The starting design is a 64-residue helical minibinder modelled against a YecA family protein.

Target sequence: MMAGPFKIGIEDDSGADLGFVLSCLALGMITMDELHRWIHHVMDQTPGGDVPAHLVALLAVKNRANVFRPNAAVMPRIPHDPFITDDRFDAMLGLQFFMRRDKPQVNDITQDEAEAALRRNPEVADRFFALFPFLTEAVG

Starting binder: MDPEVKKIKDALDANPDNKEAQEALYDKVEEAQDAGLEGSDTMFVLMRQLAKLFIWLLKNPGKR

Predicted structure:
């Protein structure tokens, strides 16, 4: 993937935005509908020849299990977002709690620890809402 | 807790590389979403396990 404002490739060095978005999907921070809305947002801002086939294929996926399942042809590989450190991943769990999407739980941290991680890493919310600007309007 | 969901959770907590348990997790997530169980306690447990597996796979990319 050569050009465009989004890093939507399948490899780690080209797919950081997709990697972050799929991390959000796995955590339950976004729904499948919100993933599809993000894909349409990206496609609106990316010349048609630069949209990778896997991004278009994700629009046909209805069940989140079929994004992550290794036998699925859609995502033969899941790119890593190097922005996501362990501490920033804890902050994403904290953000999930504040957005009231699902209860933020990971085996090894509490809700209080996740909220503290969010306070330490304010750039996590910045990145999330930059990628999902349509979700900022849902804040009541 | 659904006994099948507990079995999946216990297996993945013990060994995230358990491929049979991973497959069962994906199958159960698919089943729960198709049944409209978004927001249920069952879906909550399943999504927690999915997120944990995802983190593990990011740290172990050859294992997917």
């Amino acid at each position: 993937m050569m050009a465009g404002p989004f890093k939507i490739g399948i490899e780690d060095d080209s797919g950081a935005d997709l990697g972050f978005v799929l991390s959000c999907l796995a955590l339950g921070m976004i729904t499948m509908d919100e993933l599809h809305r993000w894909i349409h947002h990206v496609m609106d801002q990316t010349p048609g020849g630069d949209v990778p086939a896997h991004l278009v294929a994700l629009l046909a996926v209805k069940n989140r299990a079929n994004v992550f399942r290794p036998n699925a042809a859609v995502m033969p590989r899941i790119p890593h977002d190097p922005f996501i450190t362990d501490d920033r991943f804890d902050a994403m769990l904290g953000l999930q709690f504040f957005m009231r999407r699902d209860k933020p739980q990971v085996n090894d941290i509490t809700q209080d620890e996740a909220e503290a991680a969010l306070r330490r890493n304010p750039e996590v919310a910045d990145r999330f809402f930059a990628l999902f600007p349509f979700l900022t309007e849902a804040v009541g | 807790m659904d006994p099948e969901v507990k079995k999946i959770k216990d297996a993945l907590d013990a060994n995230p590389d358990n491929k049979e348990a991973q497959e069962a997790l994906y199958d159960k997530v698919e089943e729960a979403q198709d049944a409209g169980l978004e927001g249920s306690d069952t879906m909550f447990v399943l999504m927690r396990q999915l997120a944990k597996l995802f983190i593990w796979l990011l740290k172990n990319p050859g294992k997917r």

The binder's second helix lies along the target's stretch from Asn63 to Pro70, making mostly polar contacts. Its third helix sets hydrophobic side chains against the target's Ala26, Leu27, Phe68 and Phe89. Both chains have an Arg64, and the binder's is its last residue. Every swap is in the binder, and the partners named for it belong to the target. All structures and effects on binding come from computer prediction, not from measurement.

## Trial 1: Shorter side chains

Q: What happens with aspartate 27 to serine, glutamate 30 to aspartate and lysine 52 to serine? Both acids form salt bridges with the target's Arg69, Glu30 also engages Asn63 and Asn66, and Lys52 has no steady partner.

A: Predicted binding is weaker, and no reliable pose emerges. Removing one acid and shortening the other may leave Arg69 poorly paired.

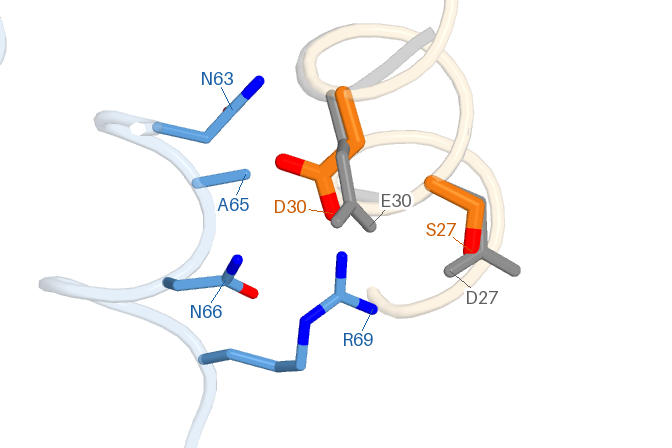
Binder positions 27 and 30 as serine and aspartate, overlaid on the earlier pose near target Asn63 and Arg69, with old side chains gray, new ones orange and target residues blue. Each close-up shows one of several predicted models, with close polar atoms joined by dashes; the text follows the consensus of the predictions, so the two can differ.

## Trial 2: Ring and acid

Q: What about tyrosine 26 to glutamine with aspartate 34 to leucine? Tyr26 rests on the target's Phe68, Arg69 and Pro70 and hydrogen-bonds to that backbone; Asp34 hydrogen-bonds to Asn63.

A: The pair is predicted to weaken binding greatly, leaving the placement uncertain. Glutamine lacks the ring's broad surface, and leucine's side chain cannot hydrogen-bond; either could matter.

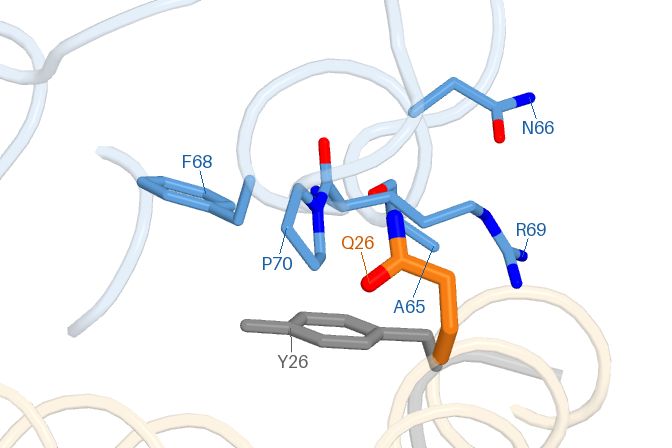
Tyrosine 26 to glutamine, overlaid on the earlier pose beside target Phe68, Arg69 and Pro70.

## Trial 3: Positions 33 and 38

Q: How do glutamine 33 to histidine and glutamate 38 to methionine fare? Gln33 touches the target's Asn63 and hydrogen-bonds to its backbone at Lys62 and Arg64, while Glu38 only grazes that arginine.

A: Predicted binding is much weaker, without a dependable pose. Histidine's rigid ring may miss backbone groups that a flexible side chain reaches.

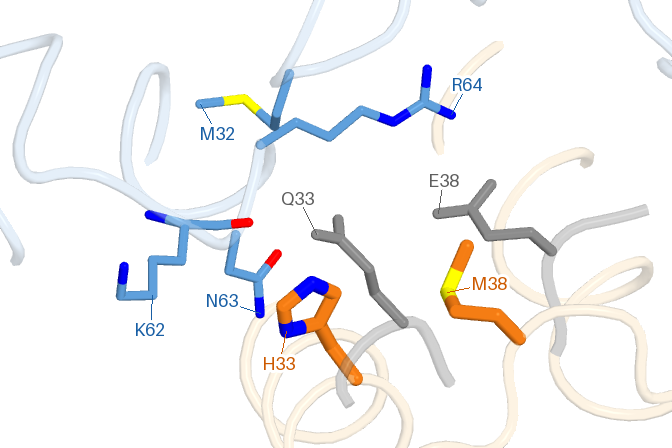
Glutamine 33 to histidine and glutamate 38 to methionine near target Lys62, Asn63 and Arg64.

## Trial 4: Around the target's Arg64

Q: What follows from tyrosine 26 to leucine, glutamate 38 to arginine and methionine 47 to glycine? Tyr26 covers the target's Phe68 to Pro70, Glu38 brushes its Arg64, and Met47 leans on that arginine.

A: Predicted binding is reduced. Leu26 touches Ala65 and Arg69 but makes no hydrogen bonds, and neither Arg38 nor Gly47 has a steady partner. Lost packing is a likely cause, and glycine can also loosen a helix.

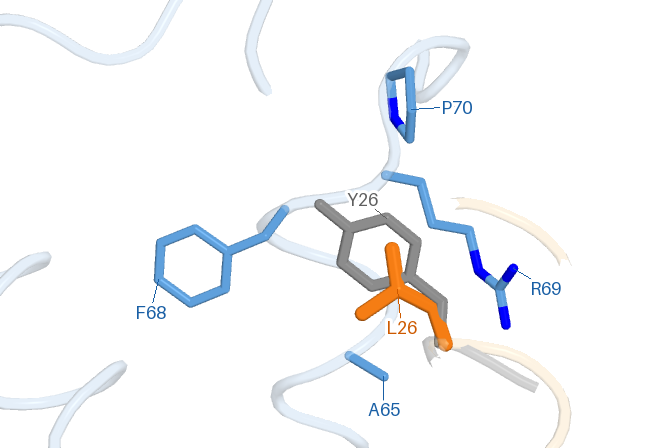
Tyrosine 26 to leucine beside target Ala65, Phe68 and Arg69.

## Trial 5: Acids and tail

Q: Suppose we combine aspartate 27 to asparagine, glutamate 30 to aspartate and arginine 64 to serine? Both acids pair with the target's Arg69, while the binder's Arg64 touches Pro70 and hydrogen-bonds to the surrounding backbone.

A: These swaps are predicted to weaken binding. Asp30 keeps its salt bridge but loses Asn63 and Asn66; Asn27 and Ser64 hold nothing steadily. The thinner polar network probably explains the decline.

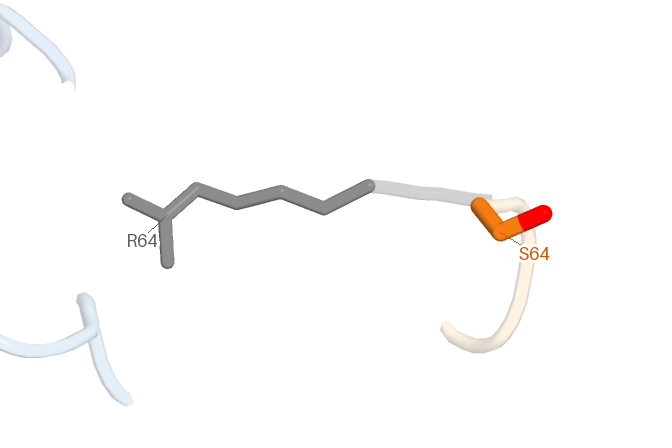
Arginine 64 to serine, with the old binder overlaid on the new pose and no target residue near enough to draw.

## Trial 6: Across both helices

Q: What do glutamate 23 to glutamine, valine 29 to isoleucine and methionine 47 to lysine do? Glu23 skims the target's Arg69, Val29 touches its Arg64 and Ala65, and Met47 also meets that Arg64.

A: Predicted binding is stronger, and this becomes the running best. Gln23 still skims Arg69, Ile29 touches Ala65, and Lys47 lies against the target's Arg64 despite their like charges. Elsewhere, the binder's Gly39 and Asp41 engage Lys103, and Phe44 meets Arg101. These additions may explain the gain, though no single swap can be credited.

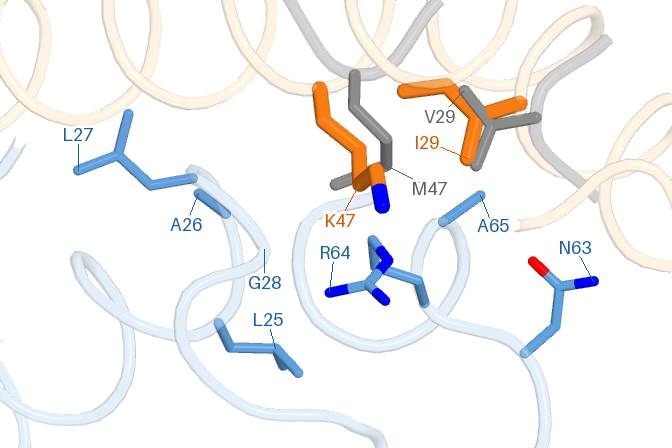
Methionine 47 to lysine and valine 29 to isoleucine near target Leu27, Arg64 and Ala65.

## Trial 7: Smaller polar residues

Q: What about glutamine 33 to serine with lysine 52 to asparagine? Gln33 bonds to the target's backbone around Asn63, and Lys52 now forms a salt bridge with Asp108.

A: Predicted binding is sharply reduced, and the model finds no convincing placement. Serine is probably too short for those bonds, and asparagine has no charge to offer Asp108.

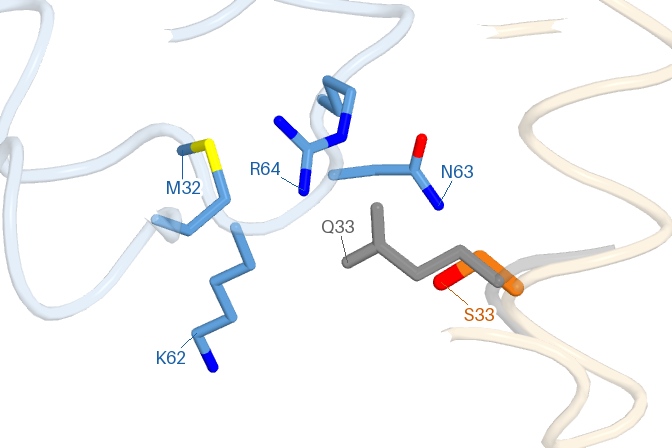
Glutamine 33 to serine, overlaid on the earlier pose near target Lys62, Asn63 and Arg64.

## Trial 8: Positions 23, 30 and 41

Q: How do glutamine 23 to tyrosine, glutamate 30 to aspartate and aspartate 41 to alanine fare? Gln23 grazes the target's Arg69, Glu30 pairs with it and touches Asn63, and Asp41 pairs with Lys103.

A: Together they are predicted to weaken binding considerably. Tyr23 reaches Pro70 and Asp30 hydrogen-bonds to Asn63, but the salt bridges from positions 30 and 41 vanish, as do Gln33's bonds to the target's backbone. Those losses likely outweigh the gains.

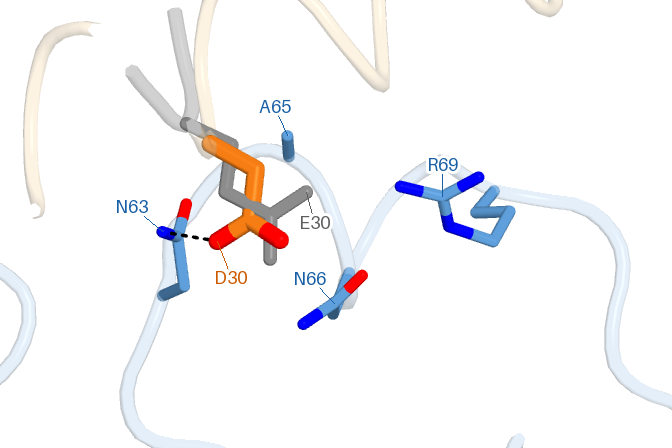
Glutamate 30 to aspartate among target Asn63, Asn66 and Arg69.

## Trial 9: Away from the interface

Q: Do aspartate 2 to glutamate and aspartate 17 to glutamate matter? Both sit in loops without steady target contact.

A: Predicted binding is improved, and both swaps join the running best. Neither glutamate finds a partner. Elsewhere, the binder's Lys47 gains Leu27, Ile55 gains Ser23 and Leu58 bonds backbone to backbone with Asp81, while other contacts lapse. The contacts do not explain how such remote swaps help.

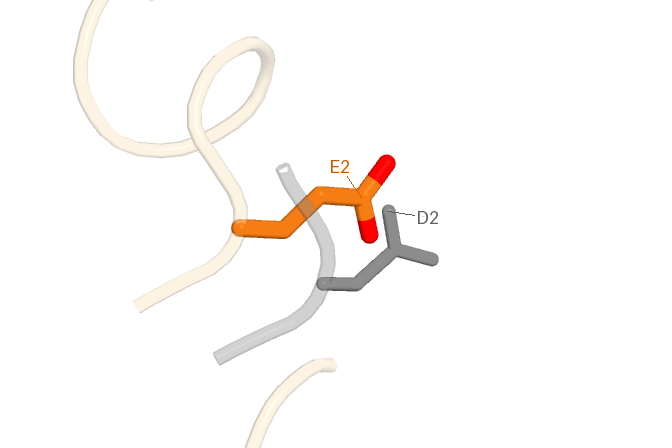
Aspartate 2 to glutamate, with no target residue near enough to draw.

## Trial 10: Ring size and charge

Q: What comes of tyrosine 26 to tryptophan, lysine 47 to aspartate and arginine 64 to lysine? Tyr26 touches the target's Phe68 and Arg69, and Lys47 its Leu27 and Arg64. The binder's Arg64 bonds to the backbone of Phe68 and Arg69.

A: Predicted binding is far weaker, and the pose shifts. Trp26 adds Pro70 and Asp47 pairs with the target's Arg64, but Asp47 loses Leu27 and the binder's Lys64 holds nothing steadily. Lysine may be unable to replace arginine's fan of hydrogen-bond donors, and a new salt bridge guarantees nothing.

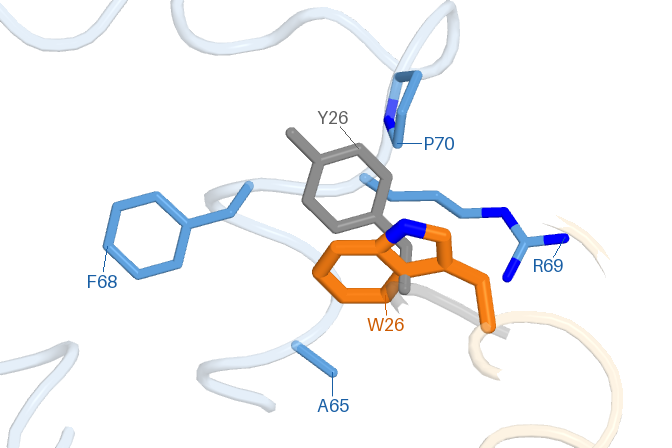
Tyrosine 26 to tryptophan beside target Phe68, Arg69 and Pro70.

## Trial 11: Trimming nonpolar residues

Q: What about isoleucine 55 to valine and proline 61 to alanine? Ile55 nestles among the target's Ser23, Ile84 and Phe89, and Pro61 rests on His80.

A: Predicted binding is greatly reduced, with no trustworthy pose. Valine may underfill the site, while alanine gives up proline's rigidity and some surface.

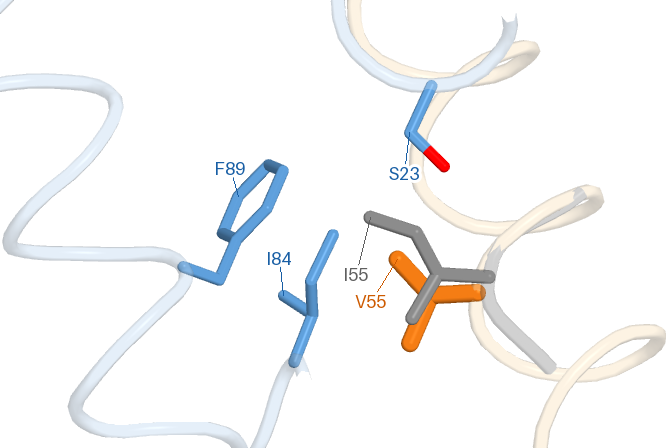
Isoleucine 55 to valine, overlaid on the earlier pose among target Ser23, Ile84 and Phe89.

## Trial 12: More hydrophobic surface

Q: How do glutamate 30 to leucine and leucine 58 to phenylalanine fare? Glu30 engages the target's Asn63 and Arg69; Leu58 fits against Gly19 and Pro79 and bonds to Asp81's backbone.

A: They are predicted to weaken binding markedly, and the pose is unresolved. Leucine cannot form the salt bridge, and phenylalanine may crowd its site.

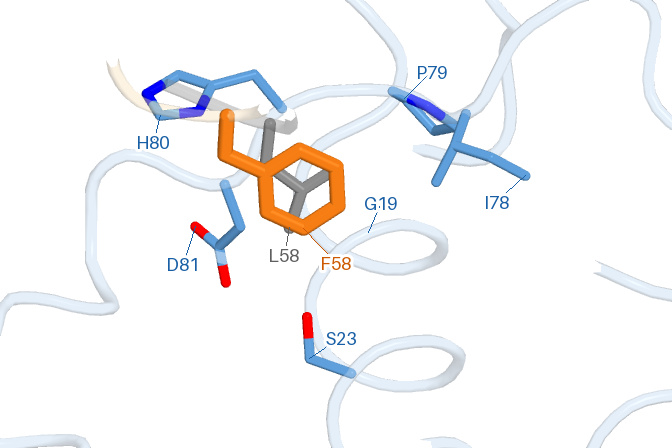
Leucine 58 to phenylalanine near target Gly19, Pro79 and Asp81.

## Trial 13: Glutamines in the third helix

Q: What follows from phenylalanine 44 to glutamine and alanine 51 to glutamine? Phe44 lies on the target's Asp102 and Lys103, and Ala51 against Ala26 and Leu27.

A: Predicted binding is much weaker. Gln44 has no steady partner, while Gln51 touches Leu27 and Val106 and hydrogen-bonds to Leu27's backbone. The binder shifts, its Tyr26 leaving Phe68, perhaps because the larger residue at 51 pushes the helix aside.

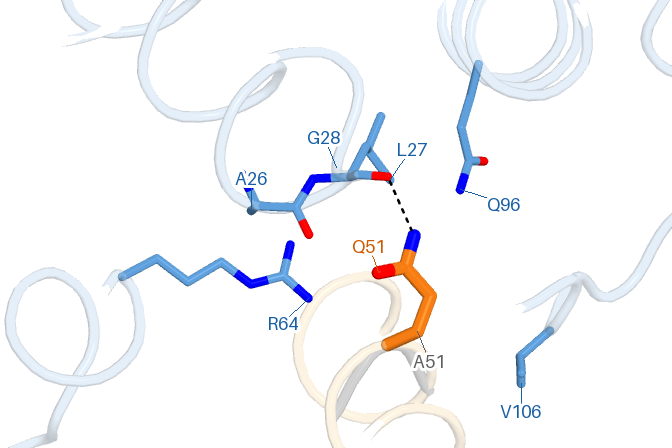
Alanine 51 to glutamine near target Ala26, Leu27 and Val106, with the old binder overlaid on the new pose.

## Trial 14: Two loops and a lysine

Q: Suppose we try glycine 39 to tryptophan, lysine 47 to isoleucine and proline 61 to histidine? Gly39's backbone bonds to the target's Lys103, Lys47 touches its Leu27 and Arg64, and Pro61 meets His80.

A: Predicted binding is substantially reduced. Ile47 keeps both partners without the like charge, but Trp39 trades the Lys103 bond for Thr31 and Arg101, and His61 merely brushes Arg77. The binder's Asp41 also stops packing against Lys103 and Val106, so the loop swaps are plausible causes.

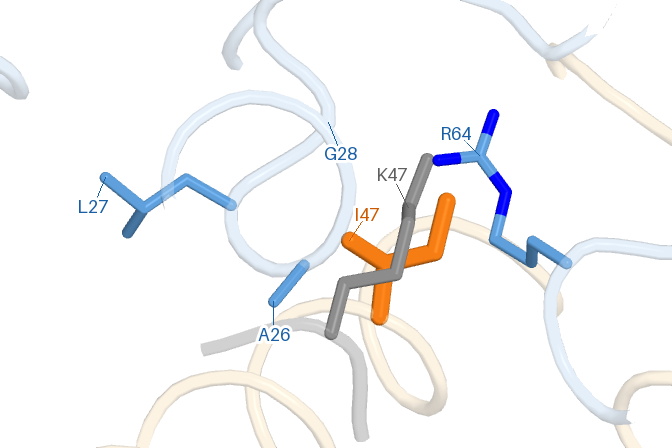
Lysine 47 to isoleucine beside target Leu27 and Arg64.

## Trial 15: Positions 33 and 61

Q: What do glutamine 33 to histidine and proline 61 to serine do? Gln33 touches the target's Asn63 and bonds to its Arg64 backbone; Pro61 leans on His80.

A: Predicted binding is far weaker, with no credible placement. As in trial 3, histidine may fit poorly, though losing the proline could also be responsible.

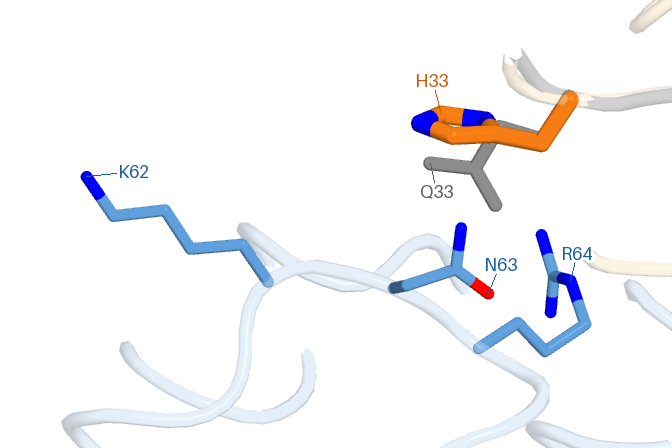
Glutamine 33 to histidine, overlaid on the earlier pose near target Asn63 and Arg64.

## Trial 16: Positions 33 and 57

Q: What about glutamine 33 to glutamate and leucine 57 to tyrosine? Gln33 engages the target's Asn63 and Arg64 backbone, and Leu57 touches Ile78.

A: The pair is predicted to strengthen binding and enters the running best. Glu33 keeps the backbone bond, hydrogen-bonds to Asn63 and adds a salt bridge with the target's Arg64. Tyr57 stays on Ile78, and the binder's Asp41 gains a bond to Gln105. Glutamate offers glutamine's reach with a complementary charge, a likely advantage, although tyrosine may contribute.

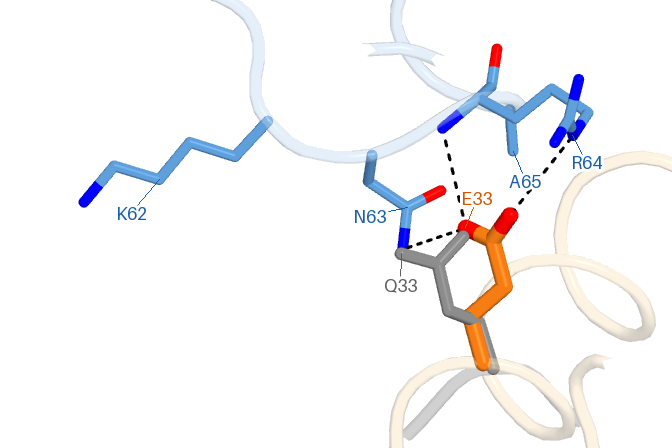
Glutamine 33 to glutamate beside target Asn63 and Arg64.

## Trial 17: Positions 40, 50 and 59

Q: How do serine 40 to tryptophan, leucine 50 to glutamate and lysine 59 to glutamine fare? Ser40 grazes the target's Lys103, Leu50 sits among its Ala26, Arg64 and Phe68, and Lys59 touches Pro82 and bonds to Ile84's backbone.

A: Predicted binding is severely reduced, and no pose is dependable. Placing a charge in Leu50's largely nonpolar site is probably costly, even with an arginine nearby.

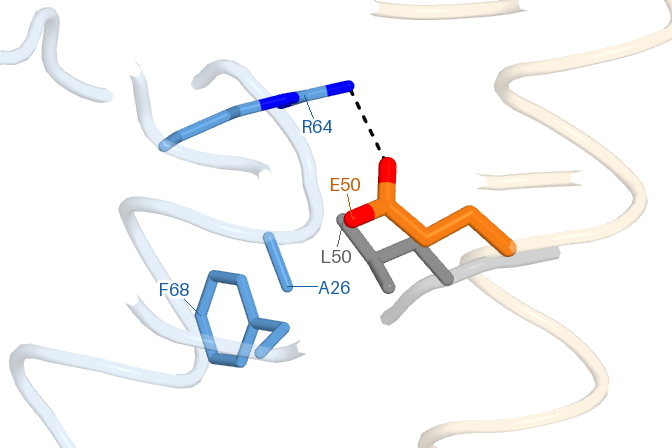
Leucine 50 to glutamate among target Ala26, Arg64 and Phe68.

## Trial 18: Positions 41 and 50

Q: What comes of aspartate 41 to serine and leucine 50 to valine? Asp41 engages the target's Lys103, Gln105 and Val106, and Leu50 its Ala26, Arg64 and Phe68.

A: These swaps are predicted to weaken binding greatly, leaving the pose in doubt. Serine forfeits the charge facing Lys103, and valine, though nonpolar, may be too short for leucine's site.

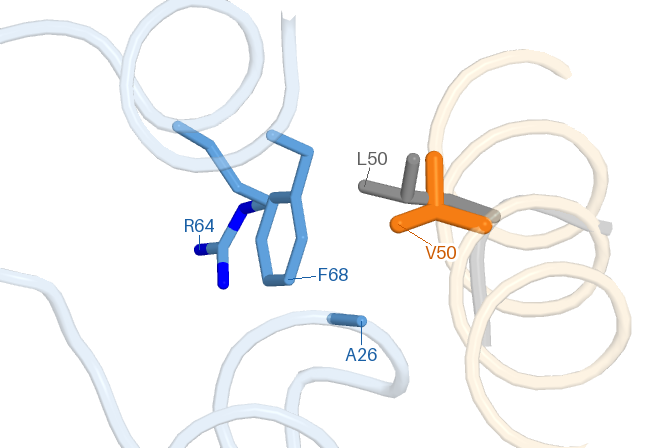
Leucine 50 to valine, overlaid on the earlier pose near target Ala26, Arg64 and Phe68.

## Trial 19: Two isoleucines

Q: What happens with alanine 51 to isoleucine and arginine 64 to isoleucine? Ala51 lies against the target's Ala26 and Leu27; the binder's Arg64 touches Ile78 and bonds to Arg69's backbone.

A: Predicted binding is much weaker, and the binder has no reliable placement. Isoleucine may be too bulky at 51, and its side chain cannot hydrogen-bond at 64.

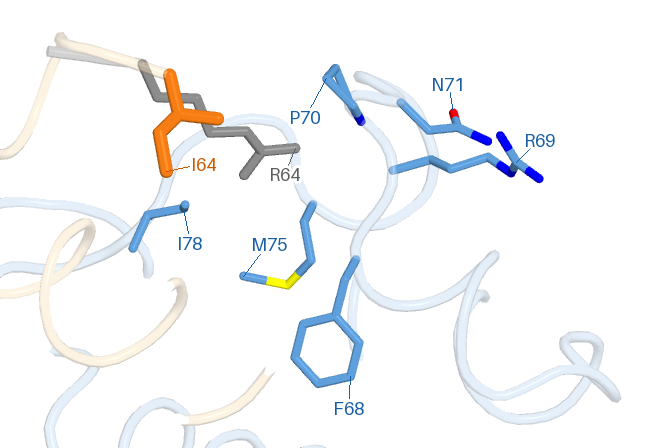
Arginine 64 to isoleucine, overlaid on the earlier pose near target Arg69, Pro70 and Ile78.

## What this target wants

The best design overall comes from trial 16 and also carries the swaps of trials 6 and 9. Its predicted binding is far stronger than the starting design's, and its interface is modelled with confidence.

Final binder: MEPEVKKIKDALDANPENKEAQQALYDKIEEAEDAGLEGSDTMFVLKRQLAKLFIWYLKNPGKR

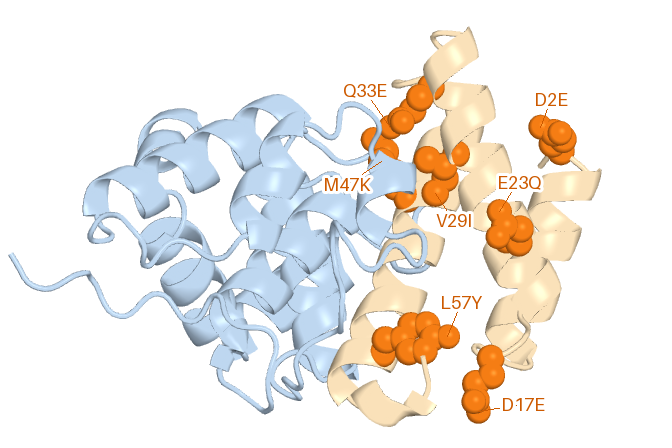
The final complex, with the target pale blue, the binder pale orange and side chains that differ from the start as orange spheres.

Every trial combines swaps, so preferences at single positions remain inferences. The predictions favor acids facing the target's basic residues: binder Asp27 and Glu30 for Arg69, Glu33 and Glu38 for the target's Arg64, and Asp41 for Lys103. Glutamate's length appears useful at 30 and 33. The binder's Arg48 and Lys52, in turn, pair with the target's Asp108.

They also favor closely fitted nonpolar residues along the binder's third helix: Leu50 and a small Ala51 against the target's Ala26, Phe54 against Phe68 and Ile78, Ile55 against Phe89, and Leu58 against Gly19 and Pro79. Around these, the favored binder keeps tyrosine at 26, glycine at 39, phenylalanine at 44, proline at 61 and a terminal arginine that bonds to the target's backbone.

The predictions argue against shortening or neutralizing the acids at 27, 30 and 41, putting histidine or serine at 33, shrinking or charging position 50, enlarging 51, and replacing the binder's Tyr26, Pro61 or Arg64.